# A nanobody against a Pseudovibrio DUF6950 protein

A tyrosine on one of the target's strands meets all three binding loops (CDRs) of the starting nanobody, with a helix and arginine-bearing loops nearby. The target is a DUF6950 family protein from an unclassified Pseudovibrio, possibly a single domain of it. All structures and outcomes here come from computation, not measurement.

Target: MEDKLGKFLSTQVSVEFEWGQSDCLQFLGLWDRFSTGRERTQYLAGICSTEQEALDYLASAGGELALLTKLFGAKHNGEAQRGDIGLIPTPKGLLGGIYTGRLWVSRFPGRGLSYVKTKADHIWRL

Starting nanobody: QVQLVETGGGLVQPGGSLKLSCAASGSISDLAEMGWYRQAPGKQRELVATMIDGGFIKSEDSVKGRFTISRDNAKNTVYLQMNSLKPEDTAVYYCNARGEGLRGTDYWGQGTQVTVSS

Here is the predicted structure of the unmutated complex.
């Protein structure tokens, strides 16, 4: 009944980007915990502290799709819904985000949250 | 490419009310977030209230229950209804909007002065 995504995002708008703590992957994991109570990304907290370390880890995990499939299970087939997790194409590669119903919200280096209007390549429903 | 114009500031007695308005114009289809910040003399700019796509509302604890943010999507206007005003609410109130994109652009209004004084 309560708008869980809205409430979650209220805790996130003032959080600064930090590799290993408040990066794109941890953002998705925090939403998963907030919405489902599961801890699927916490074991990855702090394993990276730079962009290069994150890229190296991602490569060792087989890429974004392989990593998120391992973490979140079977992909959702069909249209995105508010609260879905997705991988979205950007000029910087595939980026993980949470769907608002119109935009994908992600955490990207820089100030605050990023909002991207695009179609996801892959979707997970939590 | 986006212009934000604030109105509604002014001088008011403690306990009074004001309603701020912020009208957006320009490339407004790319806006994702709109809200209000304030900056009191000698302090850093702080978030007051913001709305994100999908109707989410966040308010700073010190104004919770007294200030209400709302949005008229047809007019691309965000409002801040301020009730039970206190001298510590005295500040320049800035409208903020955040655009779509990986490094979404922040847009700021010129600010409107709110002074709460007996």
């Amino acid at each position: 009944m309560e708008d869980k995504l809205g409430k979650f995002l209220s805790t996130q708008v003032s959080v600064e980007f930090e590799w290993g703590q408040s990066d794109c992957l941890q953002f998705l994991g925090l939403w998963d915990r907030f919405s489902t109570g599961r801890e699927r990304t916490q074991y990855l907290a702090g394993i990276c502290s730079t962009e290069q370390e994150a890229l190296d880890y991602l490569a060792s995990a087989g890429g974004e799709l392989a990593l998120l499939t391992k973490l979140f299970g079977a992909k959702h087939n069909g249209e995105a819904q508010r609260g879905d997790i997705g991988l979205i194409p950007t000029p910087k590669g595939l980026l993980g985000g949470i769907y608002t119903g119109r935009l994908w919200v992600s955490r990207f280096p820089g100030r605050g949250l990023s909002y991207v209007k695009t179609k996801a390549d892959h979707i997970w429903r939590l | 490419q986006v212009q934000l114009v604030e109105t509604g500031g002014g001088l008011v007695q403690p306990g009074g009310s004001l309603k701020l308005s912020c009208a957006a114009s320009g490339s407004i289809s790319d806006l994702a977030e709109m809200g209000w910040y304030r900056q009191a003399p000698g302090k850093q700019r702080e978030l007051v209230a913001t709305m994100i796509d999908g109707g989410f509302i966040k308010s700073e604890d010190s104004v919770k229950g007294r200030f209400t943010i709302s949005r008229d999507n047809a007019k691309n206007t965000v409002y801040l209804q301020m009730n039970s005003l206190k001298p510590e609410d005295t500040a320049v109130y800035y409208c903020n909007a955040r655009g779509e994109g990986l490094r979404g652009t922040d847009y700021w209004g010129q600010g409107t002065q709110v002074t709460v004084s007996s």

Numbering runs sequentially along each chain, without an antibody scheme. Each step makes substitutions in the template, the best nanobody so far.

## The helix face and its neighbors

What do Phe56Asp, Arg98Phe and Leu102Val do together? Phe56 rests on the target's helix, Arg98 hydrogen-bonds to target Arg111's backbone, and Leu102 lies against target Thr90, Lys92 and Phe108. Predicted affinity is lower. No reliable pose emerges, and with several contact points altered, the cause cannot be singled out.

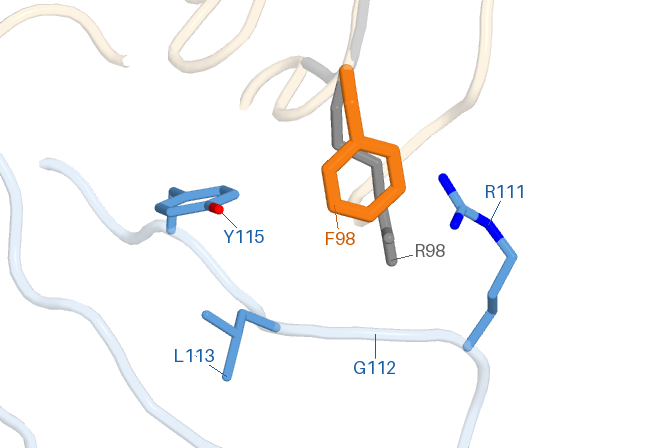
Arg98Phe overlaid on the template pose near target Arg111 and Tyr115, with the old side chain gray, the new orange and target residues blue. Here and below, any dashes link polar atoms that lie close in one sampled model; the description keeps to bonds found in a majority of the models.

What about Phe56Gly alone, removing the CDR2 ring that covers target Gly6, Leu9 and Ser10? The variant is far superior by the score and becomes the template. Gly56 only grazes the helix, but binder Ile52 leaves target Tyr115 and gains Ser10. Binder Ser29 and Tyr37 gain hydrogen bonds to target Arg102 and Arg111, respectively. The phenyl ring may have kept the nanobody from settling this way.

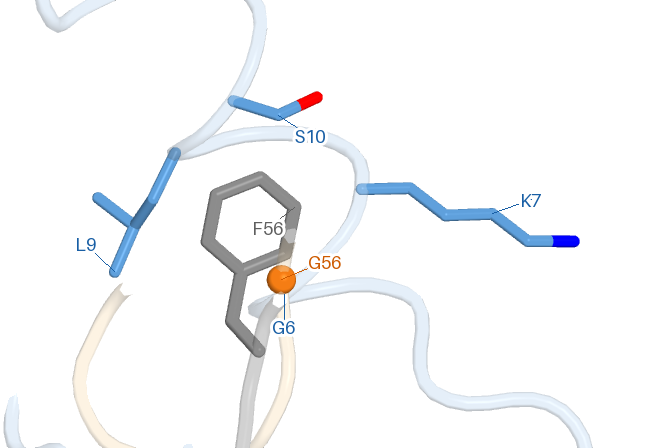
Phe56Gly beside target Gly6, Leu9 and Ser10.

How do Ile52Leu, Asp53Glu and Gly56Tyr fare? Ile52 touches target Leu9, Ser10 and Val13, Asp53 bonds to target Thr100 and Arg102, and Gly56 skims Gly6. Predicted affinity is higher, and all three enter the template. Leu52 keeps the helix contacts, and Glu53 keeps the Arg102 salt bridge but not the Thr100 bond. Tyr56 lies along target Asp3, Gly6 and Lys7, hydrogen-bonding to Asp3's backbone. It plausibly helps by covering a different patch than phenylalanine did, though the credit is shared.

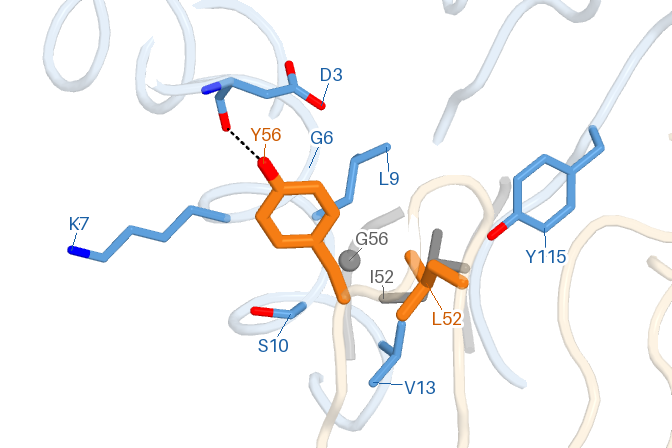
Ile52Leu and Gly56Tyr along target Asp3, Gly6, Lys7, Leu9 and Val13.

What follows from Tyr56Trp, Ile57Leu and Leu102Lys? Tyr56 holds target Asp3, Ile57 brushes Ser10, and Leu102 sits against Thr90, Lys92 and Phe108. The predicted effect is strongly negative, and the pose is uncertain. Tryptophan lacks the hydroxyl, while lysine may be repelled by target Lys92.

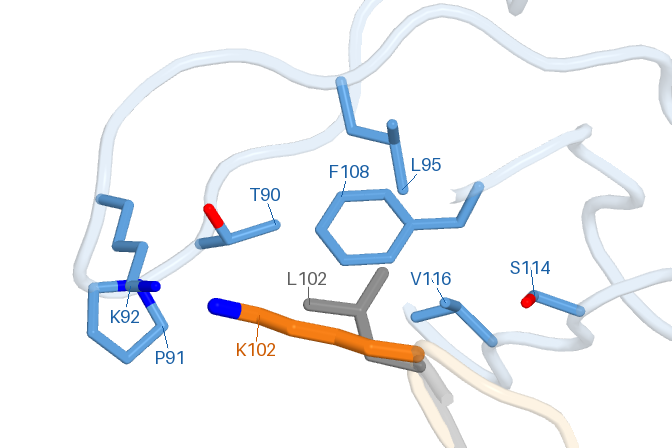
Leu102Lys among target Thr90, Lys92 and Phe108.

Consider Asp30Met, Leu52Phe and Tyr56Phe: what happens? Asp30 pairs with target Lys117, while Leu52 and Tyr56 line the helix. The combination is computed to be highly unfavorable. Met30 finds no stable partner, Phe52 moves to target Thr100 and Tyr115, and Phe56 returns to Gly6, Leu9 and Ser10. This resembles the starting arrangement, suggesting that tyrosine's hydroxyl helps position the ring.

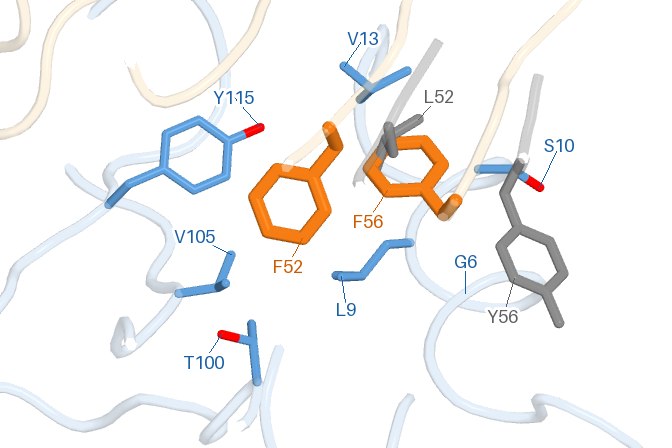
Tyr56Phe and Leu52Phe near target Gly6, Leu9, Thr100 and Tyr115.

## Around target Tyr115 and Arg102

What is the effect of Glu33Leu, Glu53Asp and Arg103Glu? Glu33 hydrogen-bonds to target Tyr115, Glu53 pairs with Arg102, and Arg103 leans on Phe108 near the like-charged Lys92. The design is far inferior by the score. Glu103 gains a salt bridge to target Lys92 and Asp53 keeps Arg102, but Leu33 touches Tyr115 without bonding. Binder Ser29, Asp30 and Tyr37 also lose polar contacts, and these losses probably outweigh the new pair.

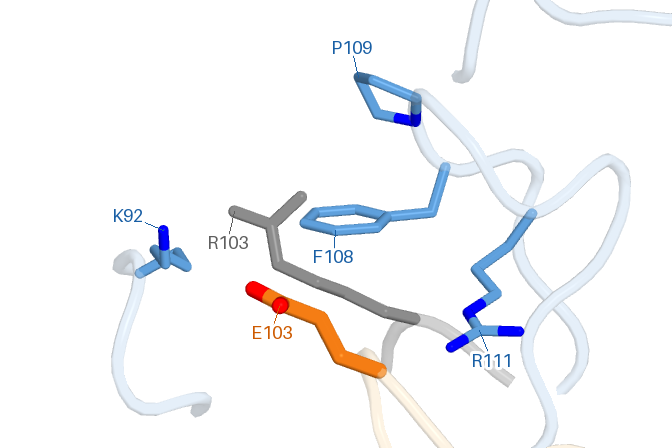
Arg103Glu beside target Lys92 and Phe108.

How does the template respond to Glu33Val, Glu53Thr and Asn96His? The glutamates engage target Tyr115 and Arg102, and Asn96 just reaches Arg111. Predicted affinity is lower. The pose shifts: Val33 merely rests on Tyr115, Thr53 hydrogen-bonds to Arg102 without a charge pair, and His96 has no lasting contact. Removing both acids from a basic surface is a likely cost.

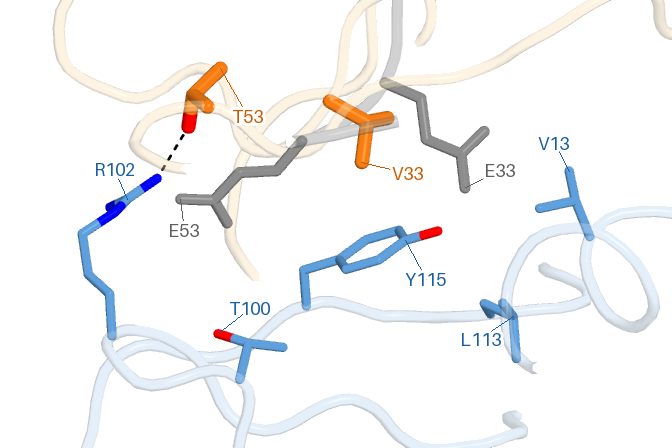
Glu33Val and Glu53Thr near target Arg102 and Tyr115.

What comes of Leu31Tyr, Lys58Glu and Gly99Ser? Leu31 bonds through its backbone to target Arg102, Lys58 lies on Val13, and Gly99 grazes Tyr115. The predicted effect is strongly negative. No dependable pose is found; glutamate may suit the nonpolar Val13 poorly, but either other substitution could be responsible.

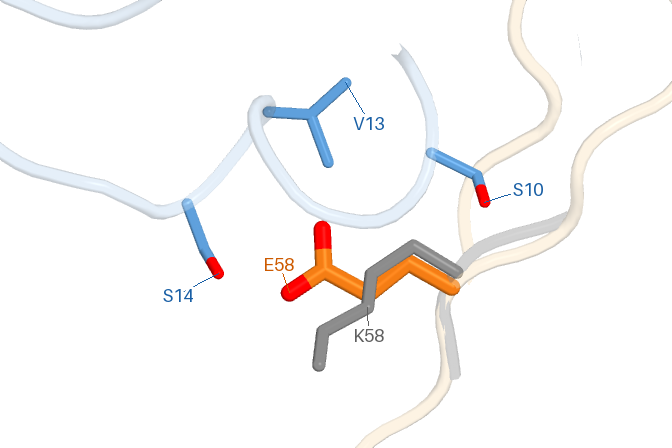
Lys58Glu overlaid on the template pose near target Ser10, Val13 and Ser14.

Taken alone, what does Glu53Trp do where the glutamate pairs with target Arg102? Predicted affinity is much lower, and the model cannot place the nanobody with confidence. A bulky neutral ring cannot form the salt bridge and may also crowd the site.

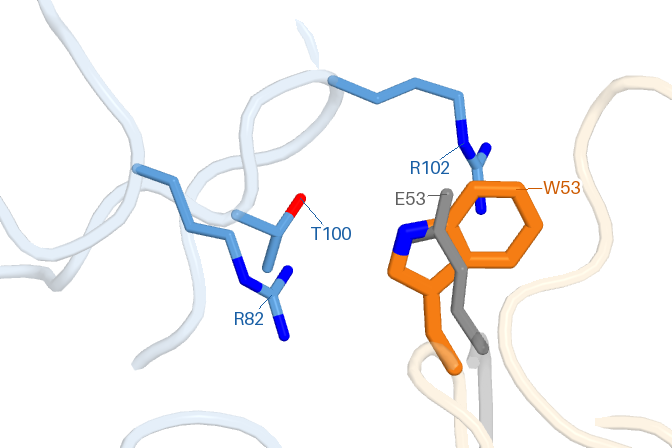
Glu53Trp overlaid on the template pose near target Arg82, Thr100 and Arg102.

And Glu53Asp with Arg98Ala and Arg103Ile? Glu53 pairs with target Arg102, Arg98 hydrogen-bonds to the backbone of Arg111 and Leu113, and Arg103 touches Phe108. This set is computed to be highly unfavorable and yields no clear pose. Aspartate reaches Arg102 in other designs, so suspicion falls more on the lost arginines, especially Arg98, whose bonds alanine cannot make.

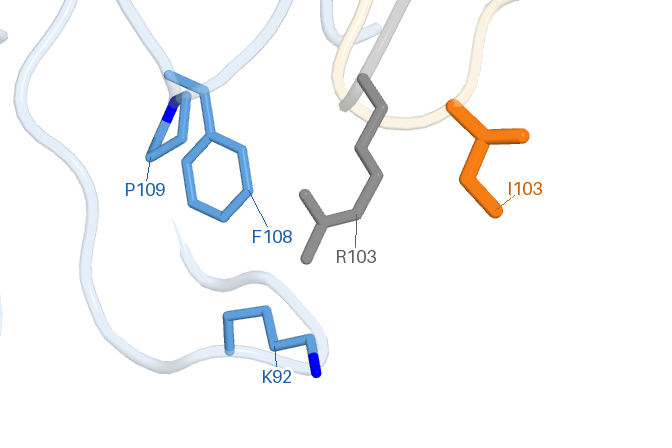
Arg103Ile overlaid on the template pose near target Lys92, Phe108 and Pro109.

Where do Asp30Glu, Tyr56Glu and Gly99Arg lead? Asp30 pairs with target Lys117, Tyr56 covers Asp3, Gly6 and Lys7, and Gly99 skims Tyr115. The result is far inferior by the score. Neither Glu30 nor Arg99 holds a contact, and Glu56 sits near target Asp3, apparently trading ring packing for repulsion.

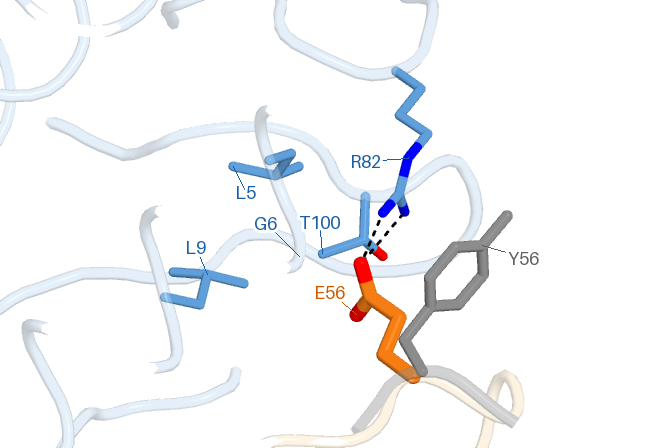
Tyr56Glu near target Leu5, Gly6 and Leu9, with the template laid onto the new pose.

What do Leu31Phe, Glu33Leu and Glu53Asp bring? Leu31's backbone and Glu53's side chain engage target Arg102, while Glu33 bonds to Tyr115. Predicted affinity is much lower, with the pose unresolved. The Glu33Leu and Glu53Asp pair again accompanies a large drop, perhaps because leucine cannot bond to the tyrosine's hydroxyl.

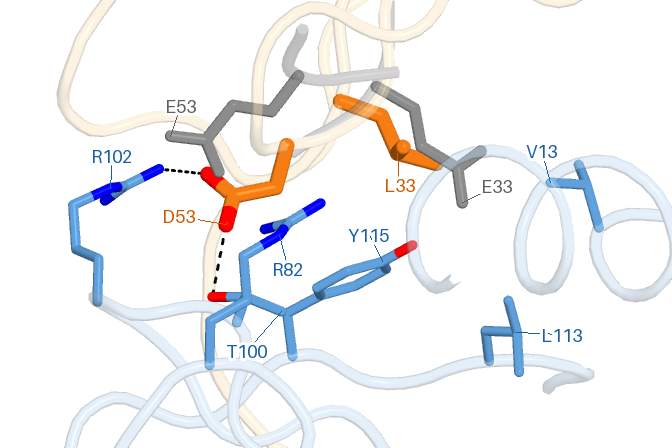
Glu33Leu and Glu53Asp near target Arg102 and Tyr115.

How does Leu31Gln fare by itself, where leucine meets target Arg102 through its backbone? The predicted effect is strongly negative, and no trustworthy pose results. The contacts do not explain this, since glutamine has the same backbone. A hydrophobic side chain may help shape CDR1.

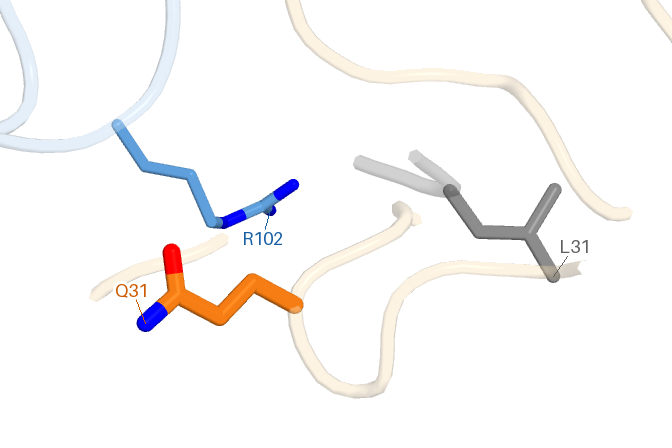
Leu31Gln overlaid on the template pose near target Arg102.

## The target's strand and its flanks

What happens with Ser29Asp, Glu33Met and Glu100Trp? Ser29's backbone bonds to target Arg102, Glu33 to Tyr115, and Glu100 lies along Val116 and Lys117, bonding to the latter's backbone. The trio is computed to be highly unfavorable. The placement is uncertain, but losing polar partners for the strand is a plausible cause.

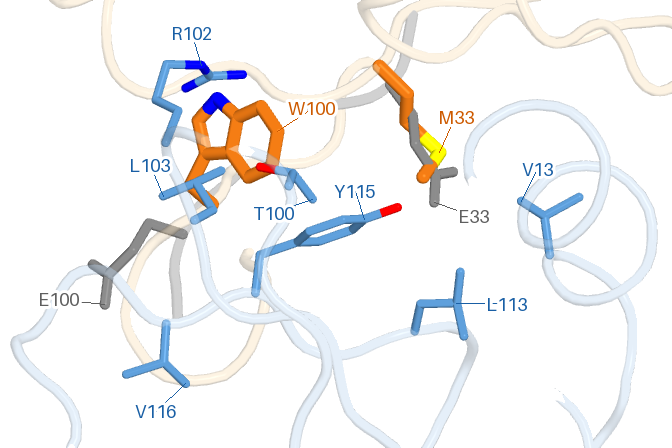
Glu100Trp and Glu33Met overlaid on the template pose near target Leu113, Tyr115 and Val116.

How do Leu31Lys, Leu52Met and Leu102Arg compare with the template? These leucines meet target Arg102, the helix, and the Thr90, Lys92 and Phe108 patch, respectively. The variant is far inferior by the score and lacks a convincing pose. New positive charges near target Arg102 and Lys92 may be repelled.

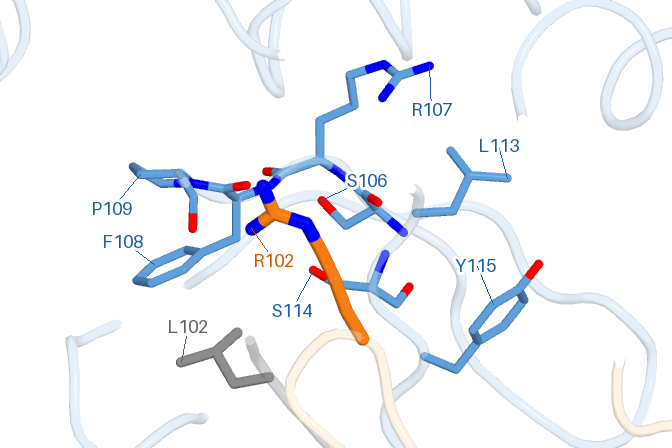
Leu102Arg overlaid on the template pose near target Phe108, Ser114 and Tyr115.

What does Glu33Arg alone do to a position that touches and hydrogen-bonds to target Tyr115? Predicted affinity is much lower, and no pose is well defined. Arginine is longer, oppositely charged and a poor hydrogen-bond acceptor, so it probably cannot take over glutamate's role.

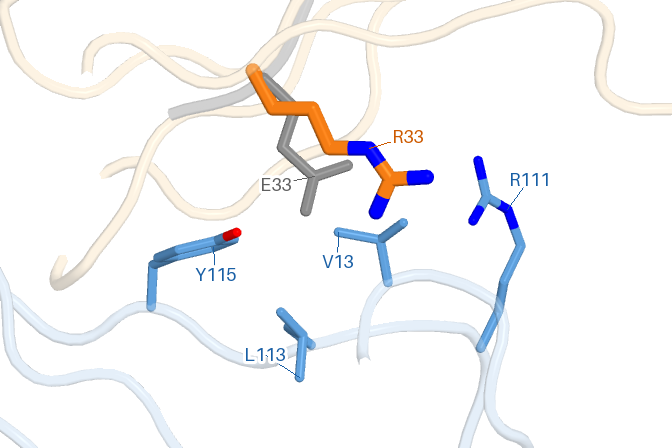
Glu33Arg overlaid on the template pose near target Arg111, Leu113 and Tyr115.

What results from Leu31Phe, Ala32Glu and Lys58Phe? Leu31's backbone bonds to target Arg102, Ala32 touches Tyr115, and Lys58 rests on Val13. The predicted effect is positive, and this becomes the template. Glu32 keeps Tyr115 and adds a salt bridge to Arg102. Phe58 covers target Val13 and Ser14, with binder Leu47 and Thr50 joining it on Val13. Phe31 has no steady contact, and the bonds from binder Ser29 and Asp30 disappear. The new charge pair and helix packing likely compensate, though neither is tested alone.

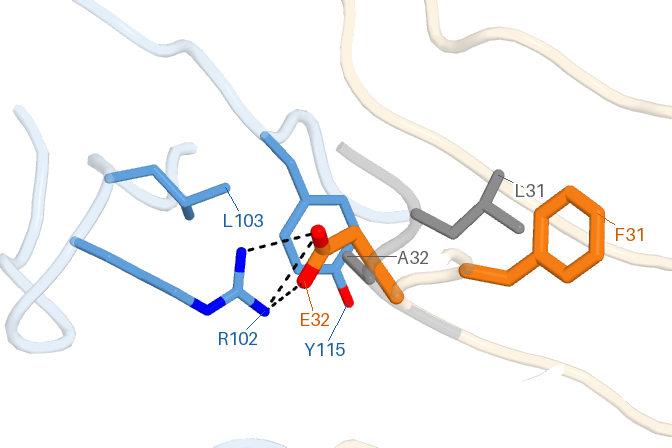
Ala32Glu and Leu31Phe near target Arg102, Leu103 and Tyr115.

## What the target asks of a binder

That design is the best overall, far superior to the start by the score and with a confidently predicted interface. It carries Leu31Phe, Ala32Glu, Ile52Leu, Asp53Glu, Phe56Tyr and Lys58Phe.

Final nanobody: QVQLVETGGGLVQPGGSLKLSCAASGSISDFEEMGWYRQAPGKQRELVATMLEGGYIFSEDSVKGRFTISRDNAKNTVYLQMNSLKPEDTAVYYCNARGEGLRGTDYWGQGTQVTVSS

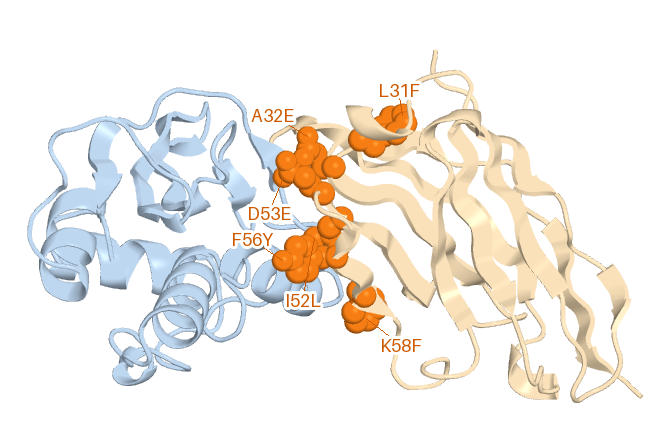
The final complex, with the target pale blue, the binder pale orange and side chains that differ from the start as orange spheres.

The predictions favor acids at binder positions 32 and 53, facing target Arg102, and glutamate at 33, bonding to target Tyr115. Along the helix they favor binder Leu52 and Phe58 around target Val13, and Tyr56 reaching Asp3's backbone. At position 31, a hydrophobic residue appears preferable.

In CDR3, the favored designs keep Arg98 bonded to the target's backbone, Glu100 and Gly101 along the Tyr115 strand, and Leu102 and Arg103 against target Phe108. Binder Asp106, with framework Tyr37 and Trp108, engages target Arg111. None of these is tested singly.

The clearest things to avoid are arginine at binder position 33, tryptophan at 53, glutamine at 31 and phenylalanine at 56. Evidence from combined substitutions also argues, less firmly, against acids at 56 and positive charges at 102.